# A nanobody against ribosomal protein bL21

The surface this nanobody covered ran across several strands and loops of bL21, a protein of the bacterial large ribosomal subunit. It offered an exposed strand edge, a nonpolar patch and a few glutamates. The binder's CDR2 paired with the strand edge, flanked by framework residues, while CDR3 reached across the neighboring surface.

The target sequence: MFAVIKTGGKQYKVAENDVIAVETLGVEPGATVEFEPLMVGTADGVKIGAPVVAGAKVTAEVVDLVRTRRVLIFKKTRRKGYRRLNGHRQSLAKIRVTSISA

The starting nanobody: EVQLVESGGGLVQPGGSLRLSCAASGFTYKYYRDSWVRQAPGKGLEWIGRIVDEYIKAYNPSLKSLVTISRDNSKNTLYLQMNSLRAEDTATYYCARDEGYYDEDSGYFYYEEEYWGQGTTVTVSS

This is the structural model for those sequences.
């Protein structure tokens, strides 16, 4: 069984116990995350959502946060003063898929 | 003017249920991460859960069995359903919104503005 989830503007094909890196949801490790998938593949066939598969759920746990140093501290080039050159970092979260239900 | 207004607080008996609402208005961006947070008297802030869009929810695992977060986009309203309430759930409950934008140059979403409501008080007492 697999599902397709969308988070952070990207789609991920996942199965139970997969670990993927996604844009952080602003949550701490140990948090439980639930997705309504765009698609679920089972032995009986594929369900495709419009836009999501109603009643389907992908559950995951946040296992770690991974910071990237490449996040641009960049707030519309000519407007730096209002935002005070904050040290913005793009964080990724590693999540482990714990279950997929259709 | 952006606003978040919580409502639905009050006195409830132990074992009872309560649904809190958070009405949002005046926001012009379309990328939101919405959260419920509570503060018991004399304690720090405790994060309850977050909804990123209508399809992604994250919960504090110690509270997950107690609460359900939802959002009605047609009413621009965030909800917190709480069940089996206990005296220790007495707190001021806040909603918060991170308003974000998509940066085409980096290909990432950025959430730089955080807005808070004024809170609604829940008292769980006999």
């Amino acid at each position: 069984m697999f599902a397709v989830i969308k988070t952070g503007g990207k789609q991920y094909k996942v199965a139970e116990n997969d670990v993927i890196a996604v844009e952080t949801l602003g949550v701490e490790p140990g948090a439980t995350v639930e997705f309504e998938p765009l698609m679920v593949g089972t032995a009986d066939g594929v369900k495709i959502g419009a836009p999501v598969v109603a009643g389907a759920k992908v559950t995951a746990e946040v296992v770690d946060l991974v910071r990237t140093r490449r996040v641009l501290i960049f707030k519309k080039t000519r407007r730096k003063g209002y935002r005070r050159l904050n040290g913005h970092r793009q964080s990724l979260a590693k999540i482990r898929v714990t279950s997929i239900s259709a | 003017e952006v606003q978040l207004v919580e409502s639905g607080g009050g006195l409830v008996q132990p074992g009872g249920s309560l649904r809190l609402s958070c009405a949002a208005s005046g926001f012009t961006y379309k990328y939101y991460r919405d959260s419920w947070v509570r503060q018991a008297p004399g304690k720090g802030l405790e994060w309850i859960g977050r909804i990123v869009d209508e399809y992604i929810k994250a919960y504090n695992p110690s509270l997950k069995s107690l609460v359900t977060i939802s959002r009605d986009n047609s009413k621009n309203t965030l909800y917190l359903q709480m069940n089996s309430l206990r005296a220790e759930d007495t707190a001021t409950y806040y909603c918060a919104r991170d308003e974000g934008y998509y940066d085409e140059d980096s290909g990432y979403f950025y959430y730089e503005e955080e807005y808070w409501g004024q809170g609604t008080t829940v008292t769980v007492s006999s």

Residues are numbered sequentially along each chain, without an antibody numbering scheme. Every structure and outcome here was computed, and none was measured in a lab. Each mutant made one swap in the working design, meaning the best design up to that point.

## The margins of CDR3 and the patch around target L25

When D103K was applied, binding was predicted to weaken. The CDR3 aspartate had made no steady target contact, yet with lysine the binder could not be placed confidently. No lost contact explained the cost of this charge reversal.

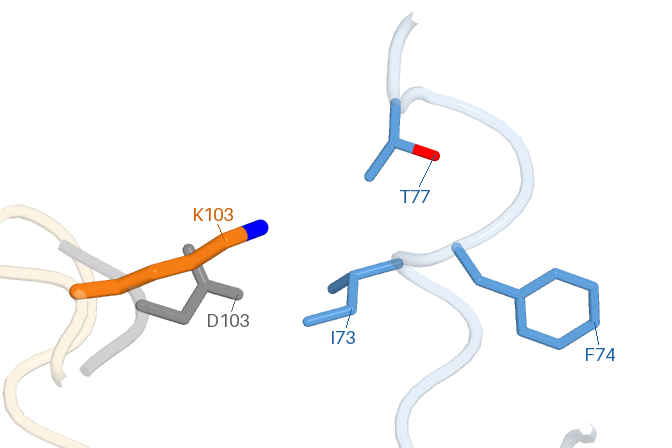
D103K near target I73, F74 and T77, with the old side chain gray, the new one orange and target residues blue, as in all close-ups. The close-ups each come from a single predicted structure, whose polar contacts are dashed; the text follows the consensus of the predictions, so the two can differ.

In the modelled complex, E112L bound less favorably than the working design. This CDR3 glutamate also lacked a steady partner, and leucine left the pose uncertain. The glutamate may have supported the loop's shape, although the contacts could not tell us.

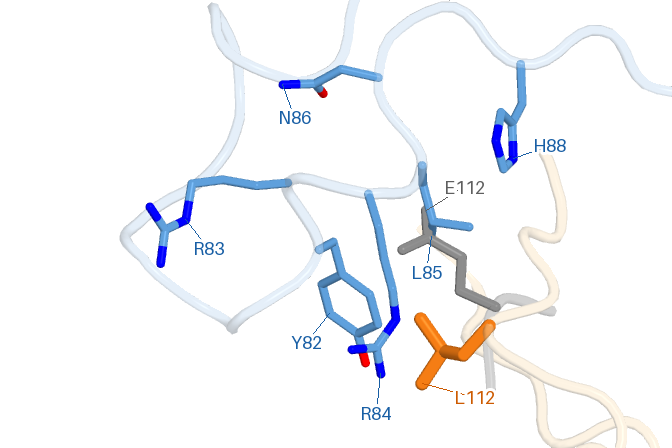
E112L beside target Y82, R83, R84, L85, N86 and H88.

The expected effect of V52L on affinity was negligible, so valine stayed. Both side chains rested against target L25 from CDR2, but with leucine, binder R33 and I56 lost touch with L25. The extra bulk apparently rearranged the packing without improving it.

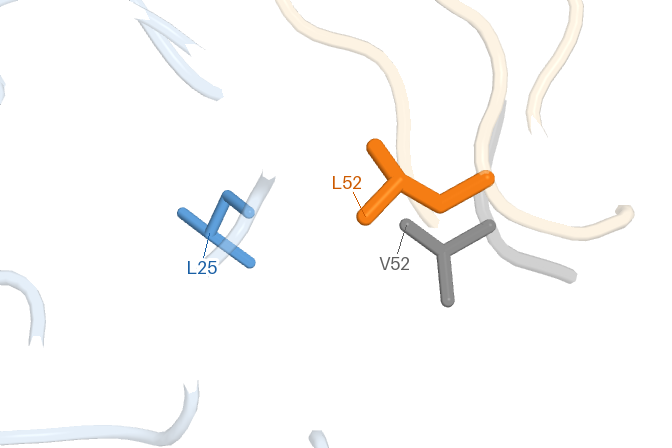
V52L next to target L25.

Back in CDR3, the E112N mutant was predicted to bind less tightly. Unlike glutamate, asparagine settled against target L85, but the pose shifted and binder Y110 came away from target H88. A new contact, then, did not guarantee a better interface.

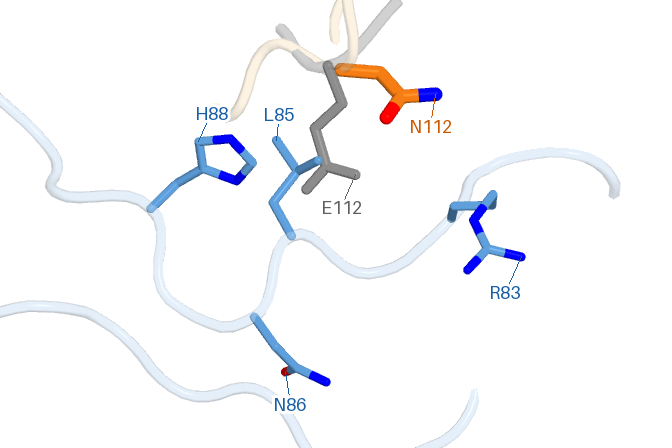
E112N with target R83, L85, N86 and H88.

With Y101D in CDR3, binding was expected to remain about the same. Tyrosine had only grazed target F74, and aspartate found no lasting partner, so there was probably little to lose. The swap was not kept.

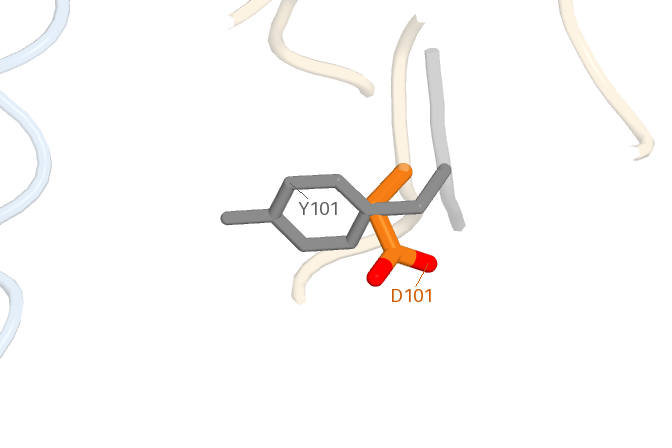
Y101D, with the old binder laid onto the new pose and no target residue close enough to draw.

As modelled, D98E bound far less favorably. The CDR3 aspartate had no stable contact with the target, yet one extra methylene left no reliable pose. Since the charge was unchanged, we might suspect a tight fit within the binder itself.

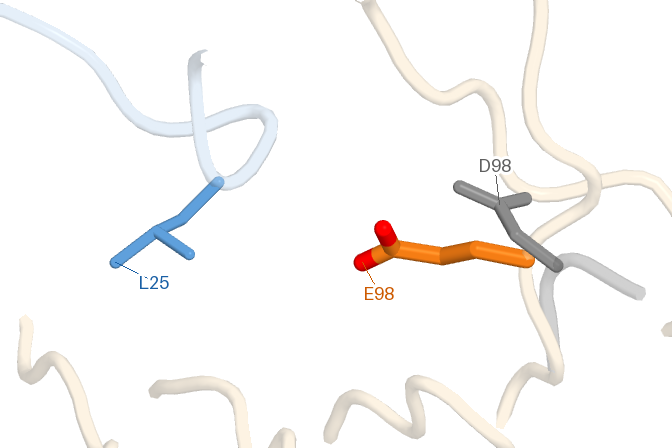
D98E near target L25, with the mutant laid onto the earlier design's pose.

The predicted effect of R33N on affinity was severely detrimental. Arginine had reached from CDR1 to target L25, whereas the asparagine mutant had no convincing placement. The shorter side chain plausibly could not replace arginine's long hydrocarbon stem. The starting sequence remained the working design.

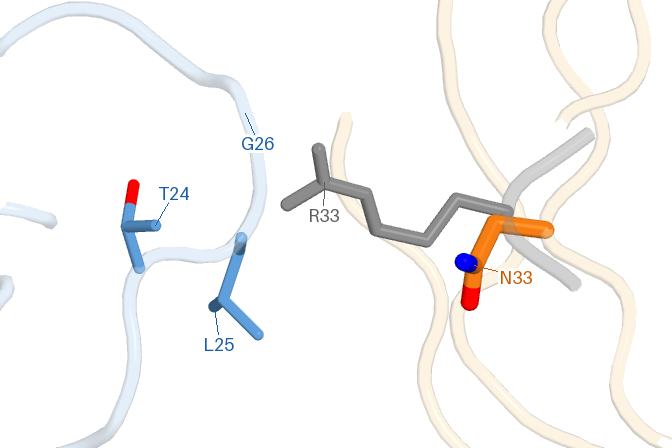
R33N beside target T24, L25 and G26.

## The target-facing stretch of CDR3

When Y110I was applied, binding was predicted to strengthen, and this mutant became the working design. Tyrosine had touched target V71 and H88, while isoleucine kept only H88. A compact, branched side chain may have fitted more comfortably, but the contacts alone did not explain the gain.

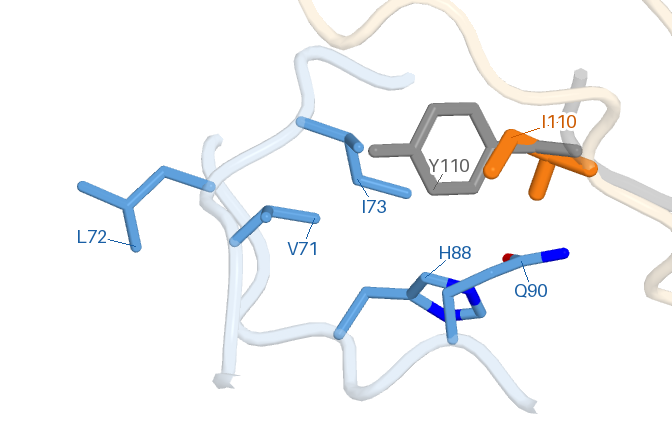
Y110I among target V71, L72, I73, H88 and Q90.

In the computed complex, D105Y bound more favorably, and it too was carried forward. Aspartate had lacked a steady partner, but tyrosine lay against target L72, F74 and L85. Covering those nonpolar residues with a ring probably helped. Hydrogen bonds also appeared from binder D103 to the backbone of target F74, and from the backbone of binder F109 to target Q90.

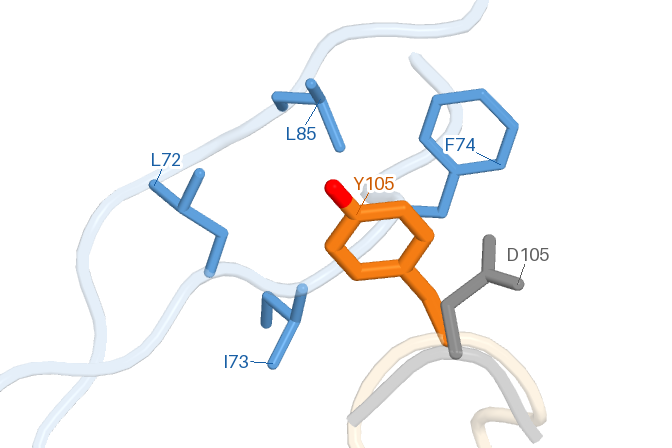
D105Y with target L72, I73, F74 and L85.

Y108D had a strongly detrimental effect on predicted affinity. Tyrosine had leaned on target E23, V71 and Q90. Aspartate still touched Q90 and hydrogen-bonded to it, but brought a negative charge close to E23, suggesting repulsion. Elsewhere, binder R33 and I56 lost target L25, and binder D103 lost target I73.

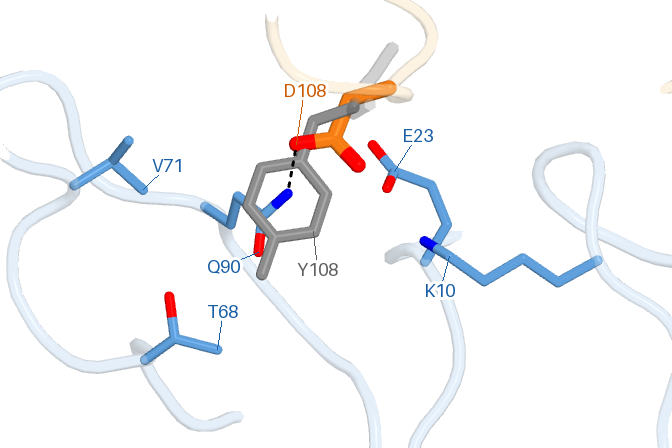
Y108D amid target K10, E23, T68, V71 and Q90.

The F109H mutant was predicted to bind more tightly and became the working design, with Y110I and D105Y retained. Like phenylalanine, histidine touched target G8 and made a backbone hydrogen bond to target E23, but its polar ring also packed against E23 and hydrogen-bonded to it. That apparently outweighed losing the backbone bond to target Q90, along with the contacts of binder A58, Y105 and Y108 with target V33, L85 and V71, respectively.

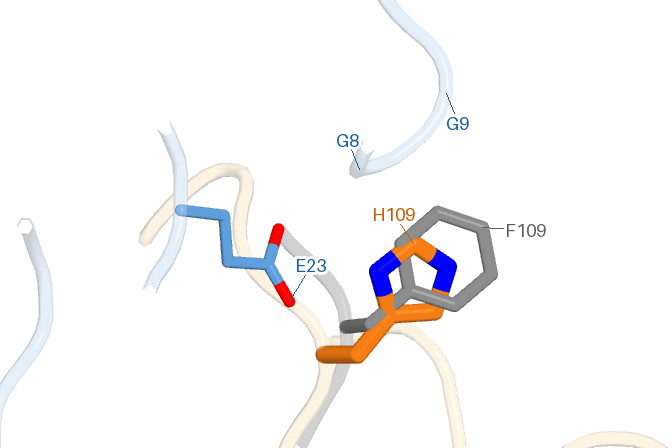
F109H near target G8, G9 and E23, with the old binder laid onto the new pose.

With Y108L, binding was expected to hold roughly steady, so tyrosine stayed. By now the tyrosine touched only target E23. Leucine kept that contact and added target Q90, while binder Y59 gained packing against target E34. An aromatic ring seemed dispensable here.

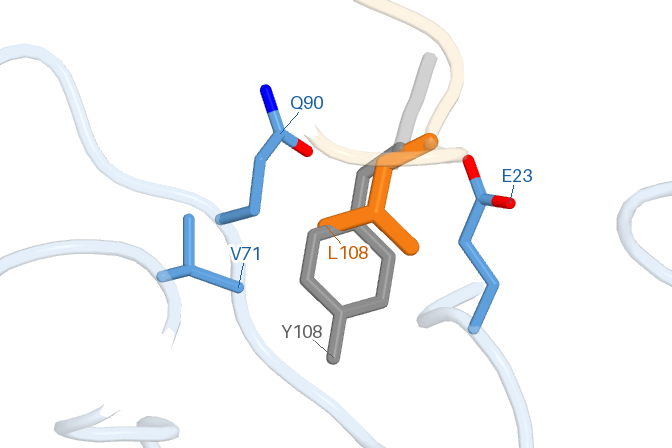
Y108L near target E23, V71 and Q90, with the old binder laid onto the new pose.

In the modelled complex, Y108R bound less favorably. We might have expected a salt bridge with target E23, but arginine gave up tyrosine's contact there and lay against target Q90. Binder I110 also lost target H88, although binder Y59 gained target E34.

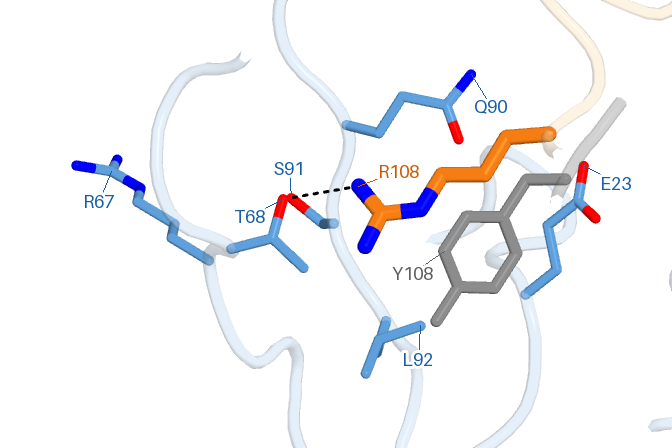
Y108R with target E23, R67, T68, Q90, S91 and L92.

The expected effect of Y108K on affinity was also detrimental. Lysine likewise traded target E23 for Q90. Taken together, the swaps suggested that this position preferred an uncharged side chain able to pack against E23.

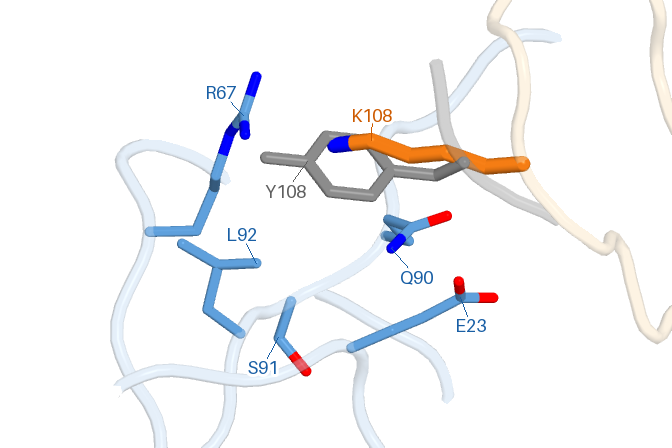
Y108K with target E23, R67, Q90, S91 and L92.

## CDR2 and CDR3 along target E23 to V27

The R50E mutant was predicted to bind far less tightly. This CDR2 arginine had hydrogen-bonded to the backbone of target L25 and G26 while resting on V27. With glutamate, no dependable pose emerged. A carboxylate cannot donate those bonds, and it may have been repelled by the backbone oxygens.

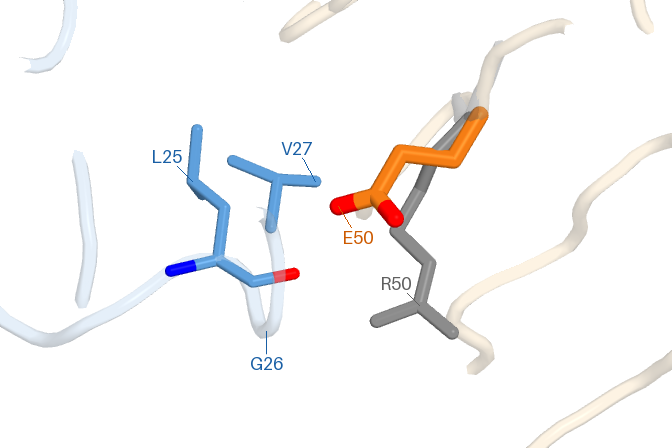
R50E near target L25, G26 and V27, with the mutant laid onto the earlier design's pose.

When R50L was applied, binding was predicted to weaken. Leucine preserved the contact with target V27 but lost arginine's hydrogen bonds to the backbone. Nonpolar packing seemed to supply only part of what arginine provided.

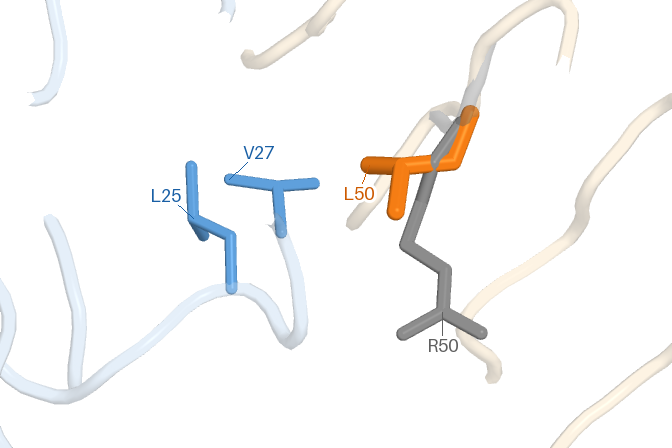
R50L near target L25 and V27, with the old binder laid onto the new pose.

As computed, H109N in CDR3 bound far less favorably. Asparagine kept the backbone hydrogen bond to target E23, but lost histidine's side-chain bond and its packing against target G8 and E23. Binder I110 also parted from target H88. Polarity without the ring appeared insufficient.

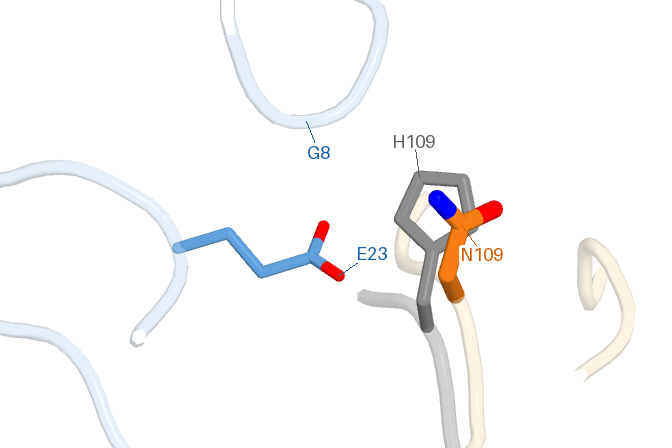
H109N near target G8 and E23, with the old binder laid onto the new pose.

## The whole interface

The best design combined D105Y/F109H/Y110I. It was predicted to bind far better than the start, with moderate confidence in the modelled interface.

Its sequence: EVQLVESGGGLVQPGGSLRLSCAASGFTYKYYRDSWVRQAPGKGLEWIGRIVDEYIKAYNPSLKSLVTISRDNSKNTLYLQMNSLRAEDTATYYCARDEGYYDEYSGYHIYEEEYWGQGTTVTVSS

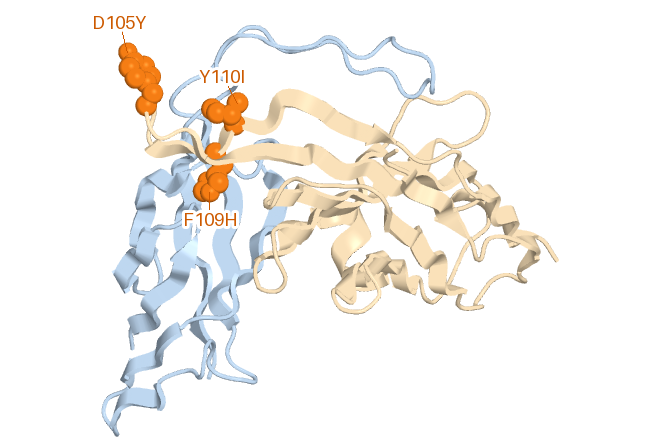
The final complex, with the target pale blue, the binder pale orange and the side chains changed by D105Y/F109H/Y110I as orange spheres.

So what did this target want? The predictions favored an interface built on CDR2, where the backbones of binder Y55, K57 and Y59 paired with target E36, E34 and T32. Binder R33, V52 and I56 gathered around target L25, while in the framework W47 covered target V27 and A31, and K64 formed a salt bridge with target E34. Arginine beat the alternatives tried at binder positions 33 and 50, probably for its reach and, at 50, its hydrogen bonds.

In CDR3, the predictions favored tyrosine at 105 against target L72 and F74, a sizeable uncharged residue at 108, histidine's hydrogen-bonding ring at 109 beside target E23, and isoleucine at 110 against target H88. They disfavored either charge at binder position 108, especially a negative one, as well as glutamate at 50 and asparagine at 109. They also favored leaving binder D98, D103 and E112 alone, even though none had steadily touched the target at the start.